The target is the DUF7691 domain-containing protein from Actinomycetes.

Target sequence: MSYTLAFYTAPLDELTARLEEQGDKGDTEVVAKRAVEFLRELGAPVDAVDHSSAGGEWFRDHFVDEVLGGLIGRDTAAHLVERPLAGTQWSGYPSMGWLTRDEVAAAVAALDEAGDEPLADADDPESEEMLELVNDILHMAAETGQDVVTVYS

Starting minibinder sequence: SLRRRLIEAIRRADFKAFRKVLLPQFRELKERVTSPEARRDYEDFIKYKNEYGRARIEGEEPSPELKEALIEAYERVLRH

Predicted structure:
């Protein structure tokens, strides 16, 4: 079994407007699917990473909270992978996260301060692979001045 | 060279190599945007880069046409 964290750049204001216009209060999974459809229409897909370790609990409790959160702050890490948007709440599968361009810039500054040592630690190869992707994509988004949106599924 | 490595990564659909080789070039590519024509070429490059990334997310190999369009757009930016 594998899970995928997909990265987009997207105009958060436009995505928010689309979700607010929707107005539906359907099943959480149906609403989340519609949000992903709007994201594909409005956003620019960048890359994705897969993982198979211990499922969502490994992802959220270990990678997001401990590994990434230790580098960019736990709130920022949590928001990157799951964050309410326009009143839409996520139930963990699928989930949507996002950072504004200012938050991306701050995360990049934190990653730059940490340096290459976290990326070189081989004790946890799945975390290292995901961290490498996050580092690369946030730097690309920062260089282009763009908001970042993710879909974990 | 970074140019050669990027073109080879695009043709192989090596998404990790593409990401790793492209990242160090963004500052230089943006510095070339000094005219409306350079801006249009840069925006074309970004457009094709995004279509290439969609193939990754959807689990598909980019078409030969997309690969060549991306390479050509990249080279147009480099000529500024």

Every structure and binding outcome here is a computed prediction, with no measurement behind it.

Is the binder's Asn50→Arg variant stronger than its parent, the starting design?

Prediction: No, it is far weaker. Asn50, in the binder's third helix, rests against target Ala44, but with arginine there the complex has no reliable model. A long, charged side chain may not fit this spot. The starting design remains the parent.

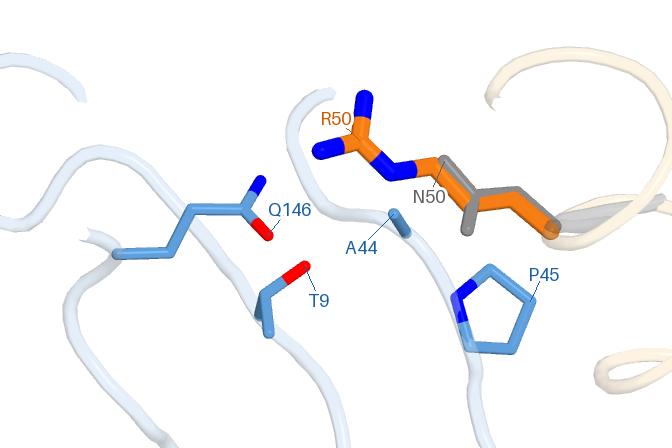
Asn50→Arg overlaid on the parent's pose near target Ala44 and Pro45, with the old side chain gray, the new one orange and target residues blue. Here and below, any dashes link polar atoms that lie close in one sampled model; some don't hold up in repeat predictions, and the text doesn't count them.

After Arg54→Trp, one turn along that helix, does the binder attach better?

Prediction: Yes, it attaches better. Arg54 lies against target Pro45 alone, whereas tryptophan also reaches Tyr8, Val36, Leu39 and Arg40. Its broad ring probably suits this largely nonpolar patch, and it removes a positive charge near target Arg40. Binder Asn50 now leans on Pro45 instead of Ala44. This variant becomes the parent.

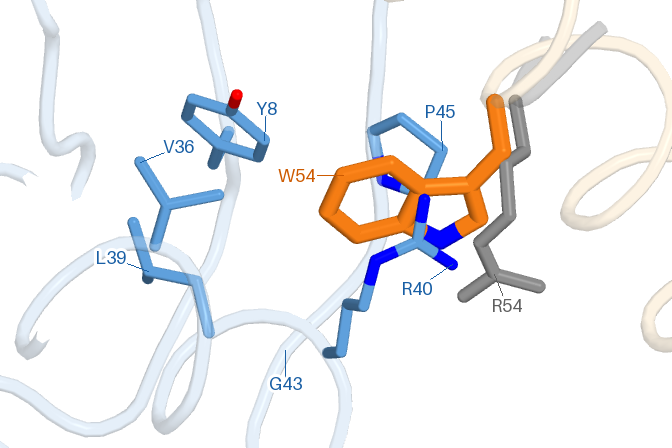
Arg54→Trp with target Tyr8, Val36, Leu39, Arg40 and Pro45.

Can we order Leu23→Ile with Asn50→Gln without worrying about losing binding?

Prediction: No, binding likely drops sharply. Leu23, in the binder's second helix, sits against target Asp136, His139 and Met140, and the variant cannot be placed with confidence. Isoleucine branches closer to the backbone and glutamine is longer than asparagine, so either could upset the fit. Neither is kept.

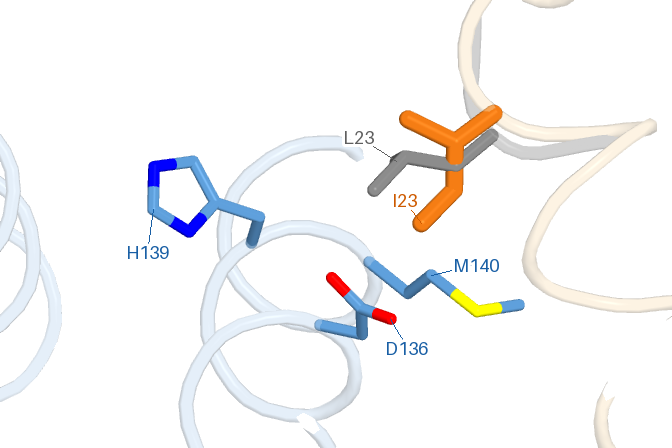
Leu23→Ile overlaid on the parent's pose beside target Asp136, His139 and Met140.

If we make Asn50→Met and Gly53→Ile, do we lose affinity?

Prediction: Yes, affinity falls steeply. In the parent's third helix, Asn50 rests on target Pro45 and Gly53 only grazes it. Enlarging both leaves no dependable bound structure. Crowding is plausible, though we cannot say which replacement would cause it. The parent stands.

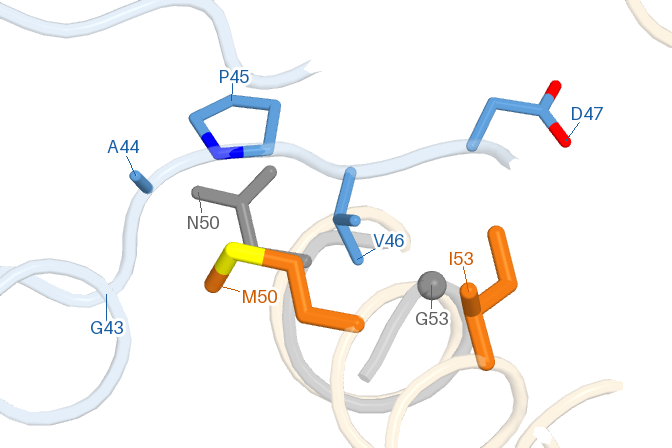
Asn50→Met and Gly53→Ile beside target Ala44, Pro45 and Val46.

Is the variant with Gly53→Val and Glu72→Arg a stronger binder?

Prediction: Yes, much stronger. Where glycine scarcely meets the target, valine nestles against Pro45 and Val46, and binder Leu23 also gains contact with Val46. Position 72, in the fourth helix, makes no lasting contact as either residue. Filling a nonpolar gap is the likelier explanation, but the replacements are not tested apart. Both pass into the new parent.

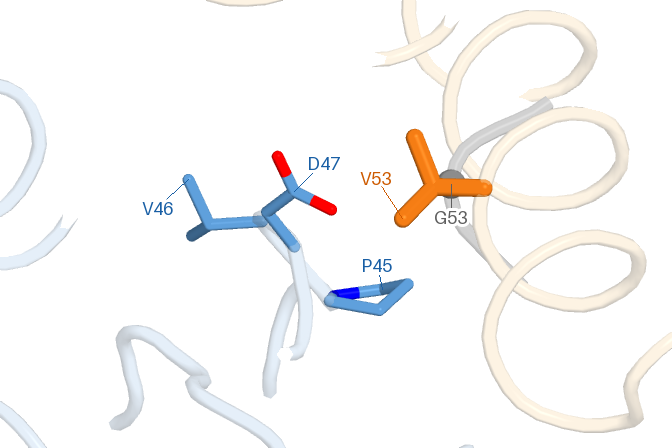
Gly53→Val with target Pro45, Val46 and Asp47.

With Ala13→Asp and Val53→Ala, does the binder hold the target better than before?

Prediction: No, it holds far less well. Position 13 lies in a binder loop and stays clear of the target. Alanine at 53 keeps target Pro45 but loses Val46, while binder Leu23 loses Val46 and Ile137. This fits the idea that valine fills a gap, although Asp13 could contribute to the drop. Both are discarded.

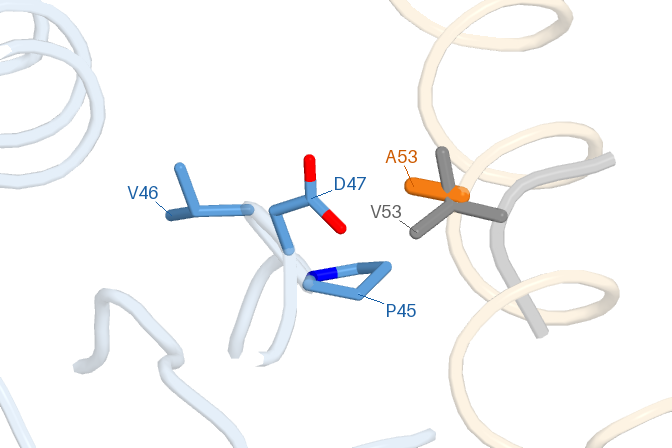
Val53→Ala with target Pro45, Val46 and Asp47.

Is it safe for binding to order Lys20→Glu with Asn50→Tyr?

Prediction: No, a large loss is likely. The parent's Lys20, in the second helix, forms salt bridges with target Glu132 and Asp136, and Asn50 now touches both Ala44 and Pro45. The variant yields no trustworthy pose. Charge repulsion at 20 and bulk at 50 are both suspects, and the parent is unchanged.

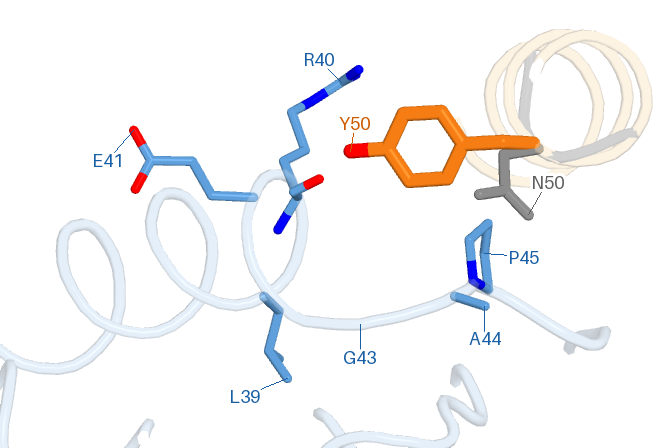
Asn50→Tyr overlaid on the parent's pose near target Arg40, Gly43, Ala44 and Pro45.

Do Phe26→Trp and Trp54→Val together cost us affinity?

Prediction: Yes, affinity falls. Phe26, in the binder's second helix, lies on target Met140, whereas tryptophan merely brushes Thr144. Valine at 54 retains target Arg40 but gives up Tyr8, Val36 and Pro45. Both sites lose nonpolar packing, so either may matter. We keep the parent.

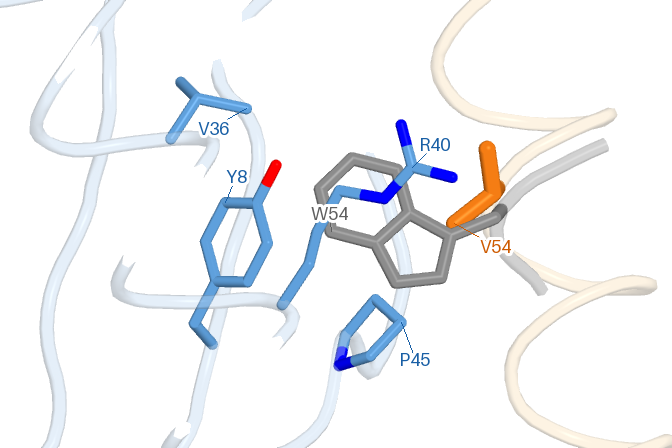
Trp54→Val with target Tyr8, Val36, Arg40 and Pro45.

Does Phe26→Trp on its own make a stronger binder?

Prediction: No, a far weaker one. The contact with target Met140 disappears with nothing steady in its place, and binder Leu23 loses Ile137. The larger ring apparently cannot settle where phenylalanine does, so Phe26 stays. The contacts do not explain why the drop exceeds that of the previous round.

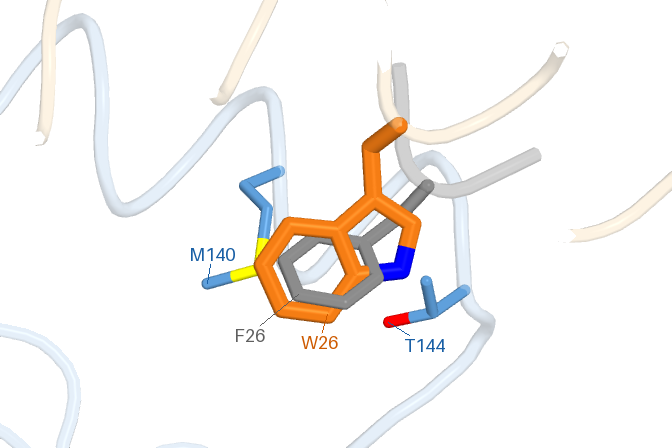
Phe26→Trp with target Met140 and Thr144.

Does the binder attach better after Arg19→Gln and Lys20→Glu?

Prediction: No, it attaches much less well. Arg19, in the second helix, forms salt bridges with target Asp47 and Asp136 and rests on Leu133. Glutamine still touches Asp47 and hydrogen-bonds to the Val46 backbone, but cannot pair charges. Glu20 trades lysine's two salt bridges for a like charge near target Glu132. This acidic surface seems to need positive partners, and the pair is dropped.

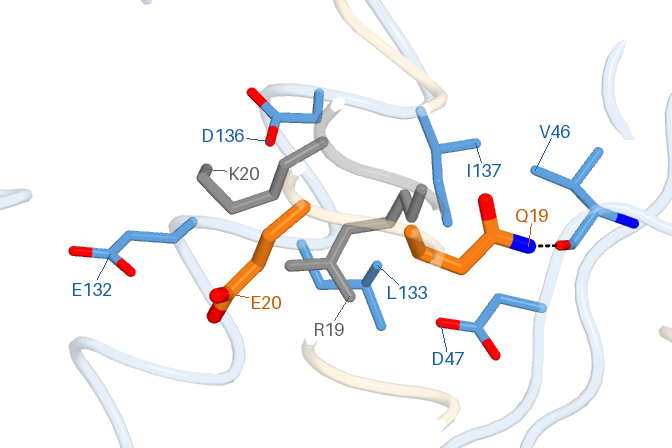
Arg19→Gln and Lys20→Glu with target Val46, Asp47, Glu132, Leu133 and Asp136.

Can we order Lys20→Tyr with Val53→Lys and count on keeping binding?

Prediction: No, binding likely falls a long way. No convincing complex emerges. Tyrosine cannot form Lys20's salt bridges, and lysine at 53 would bring a long, charged chain to target Pro45 and Val46, where valine fits. Either could be responsible, and neither is carried forward.

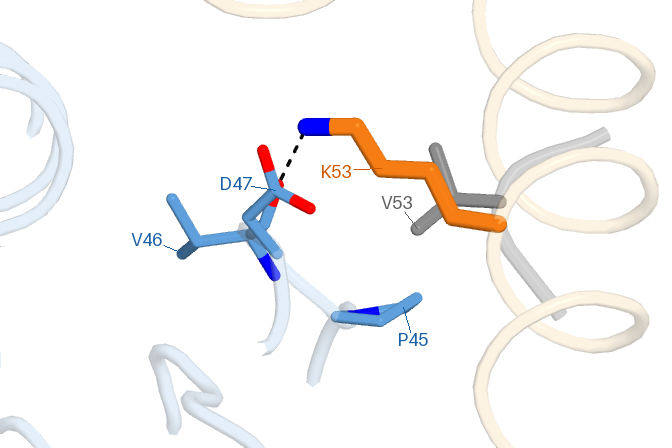
Val53→Lys with target Pro45, Val46 and Asp47.

If we make Leu23→Tyr and Asn50→Glu, does affinity suffer?

Prediction: Yes, badly. Leu23 spans target Val46, Asp136, Ile137 and Met140. Tyrosine adds a hydrogen bond to the Val46 backbone but loses Asp136 and Ile137, and binder Phe26 comes off Met140. Glu50 keeps asparagine's contacts with target Ala44 and Pro45, now with a charge. Disturbed packing or that charge may outweigh the new bond. The parent stays.

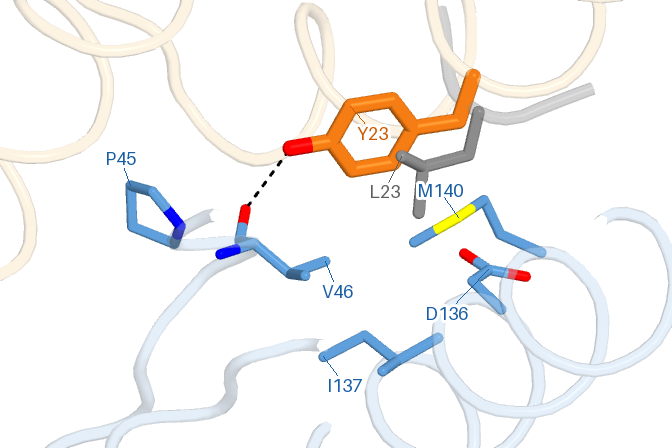
Leu23→Tyr with target Val46, Asp136, Ile137 and Met140.

Is the variant with Lys49→Leu and Asn50→Met a stronger binder?

Prediction: No, it is much weaker. Lys49, in the binder's third helix, hydrogen-bonds to the backbone of target Pro45, which a leucine side chain cannot do. The variant's placement is too uncertain to read, and it is set aside. Every larger residue tried at 50 accompanies a large drop, suggesting limited room, though only arginine is tested alone.

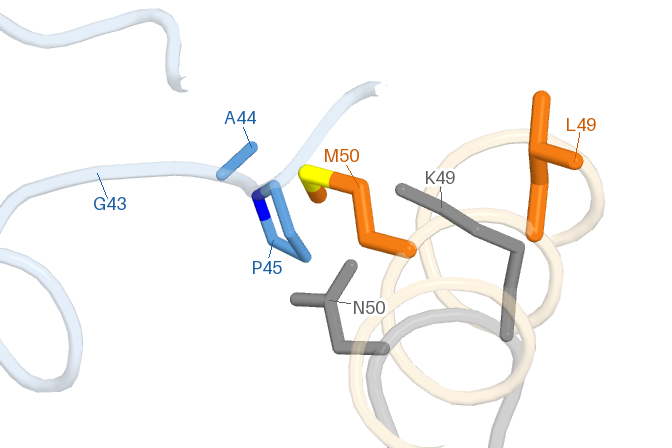
Lys49→Leu and Asn50→Met with target Gly43, Ala44 and Pro45.

After Lys49→Trp and Trp54→Tyr, does the binder grip the target better?

Prediction: No, far less well. Trp49 exchanges the hydrogen bond to target Pro45 for contact with Met140. Tyr54 keeps Tyr8, Arg40 and Pro45 and hydrogen-bonds to the Arg40 backbone, but misses Val36. Binder Leu23 also loses target Val46 and Ile137. The new contacts apparently fail to repay these losses, and we retain the parent.

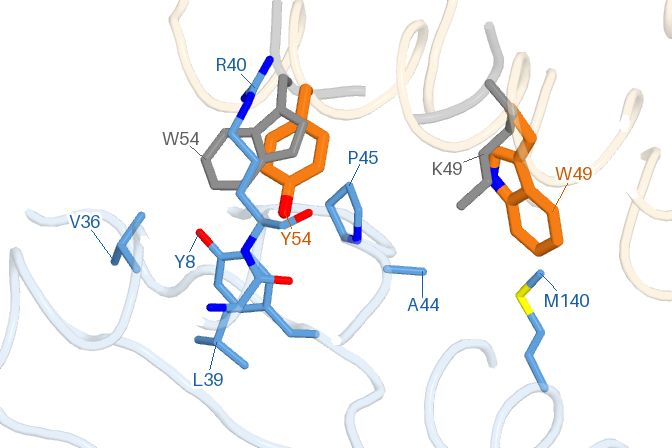
Lys49→Trp and Trp54→Tyr with target Tyr8, Val36, Arg40, Pro45 and Met140.

Can we order Glu58→Met without fear of losing binding?

Prediction: Yes, binding should hold about steady. Glu58, in the binder's third helix, forms a salt bridge with target Arg40, while methionine makes no stable contact. That bridge seems to add little, perhaps because water competes for the charges. With no clear gain, the parent keeps Glu58.

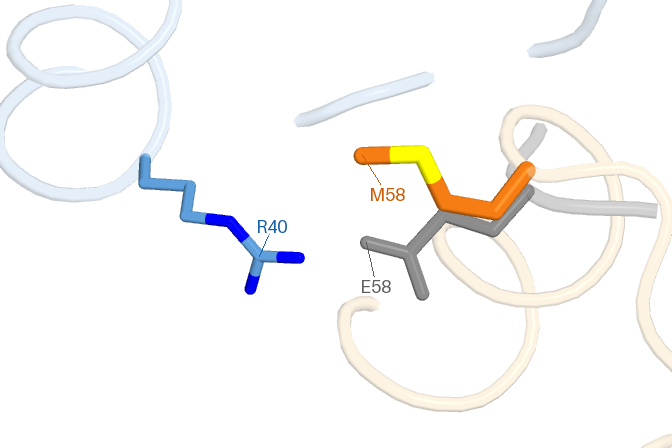
Glu58→Met with target Arg40.

If we make Val53→Glu, do we give up affinity?

Prediction: Yes, a great deal. Glutamate still lies against target Pro45 and Val46, but binder Leu23, Lys49 and Asn50 lose contacts with Val46, Pro45 and Ala44, respectively. Pressing a negative charge onto nonpolar residues, near target Asp47, is probably costly. Val53 stays.

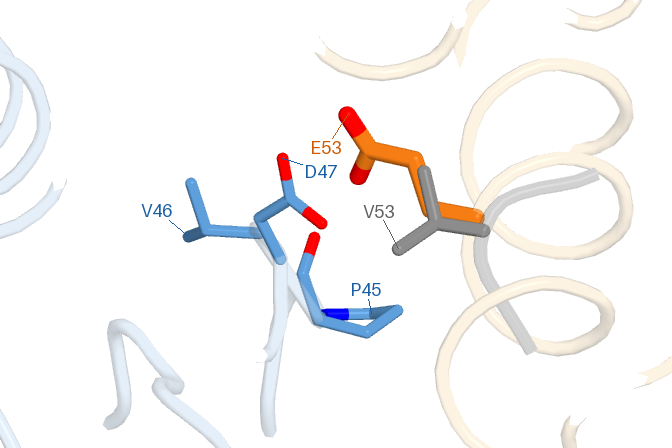
Val53→Glu with target Pro45, Val46 and Asp47.

Do Lys20→Ser and Ile57→Leu make a stronger binder?

Prediction: No, a much weaker one. Serine loses both of Lys20's salt bridges. Ile57, in the third helix, covers target Ala6, Tyr8 and Pro45, while leucine reaches only Tyr8. Binder Lys16, Arg19 and Arg56 each lose a salt bridge too. Charge and shape may both matter here, and neither replacement is kept.

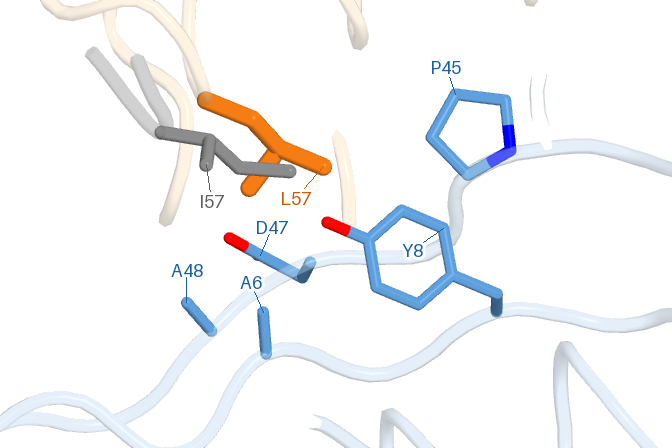
Ile57→Leu with target Ala6, Tyr8 and Pro45.

After Arg56→Asn, does the binder attach better than before?

Prediction: No, it attaches far less well. Arg56, in the third helix, forms salt bridges with target Asp47 and Asp50, rests on Ala48 and hydrogen-bonds to its backbone. Asparagine only skims Asp47, and binder Ile57 loses target Ala6 and Tyr8. Arginine's reach and charge seem to anchor this part of the helix, so it stays.

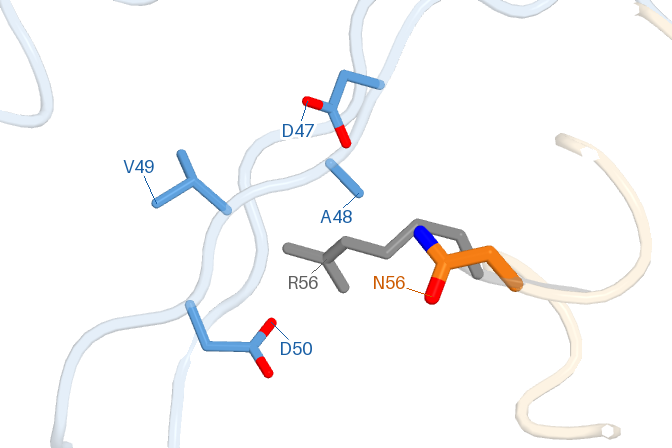
Arg56→Asn with target Asp47, Ala48 and Asp50.

The best design overall carries Arg54→Trp, Gly53→Val and Glu72→Arg. It is predicted to bind far better than the start, with a confidently modelled interface.

Final sequence: SLRRRLIEAIRRADFKAFRKVLLPQFRELKERVTSPEARRDYEDFIKYKNEYVWARIEGEEPSPELKEALIRAYERVLRH

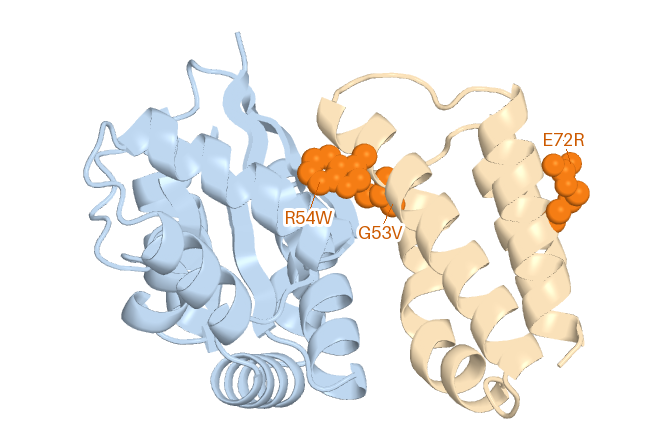
The final complex, with the target pale blue, the binder pale orange and side chains that differ from the start as orange spheres.

What does this target want from a binder? The predictions favor closely fitted nonpolar side chains on two helices. On the third helix, that means a broad ring, Trp54, over target Tyr8, Val36, Arg40 and Pro45, a compact Val53 on Pro45 and Val46, and Ile57 by Ala6 and Tyr8. On the second, Leu23 and Phe26 gather around target Met140.

They also favor long, positive side chains facing the target's acids: binder Arg56 at Asp47 and Asp50, and Lys16, Arg19 and Lys20 toward Glu129, Glu132, Asp47 and Asp136. Binder Lys49 and the small Asn50 are best retained beside target Pro45, while Glu58's salt bridge appears dispensable.

The predictions argue against tryptophan at binder position 26, larger residues at 50, charge at 53 and a short, neutral side chain at 56. Removing positive charge at 19 or 20, or reshaping 23 or 57, also looks risky, though that evidence comes only from paired replacements.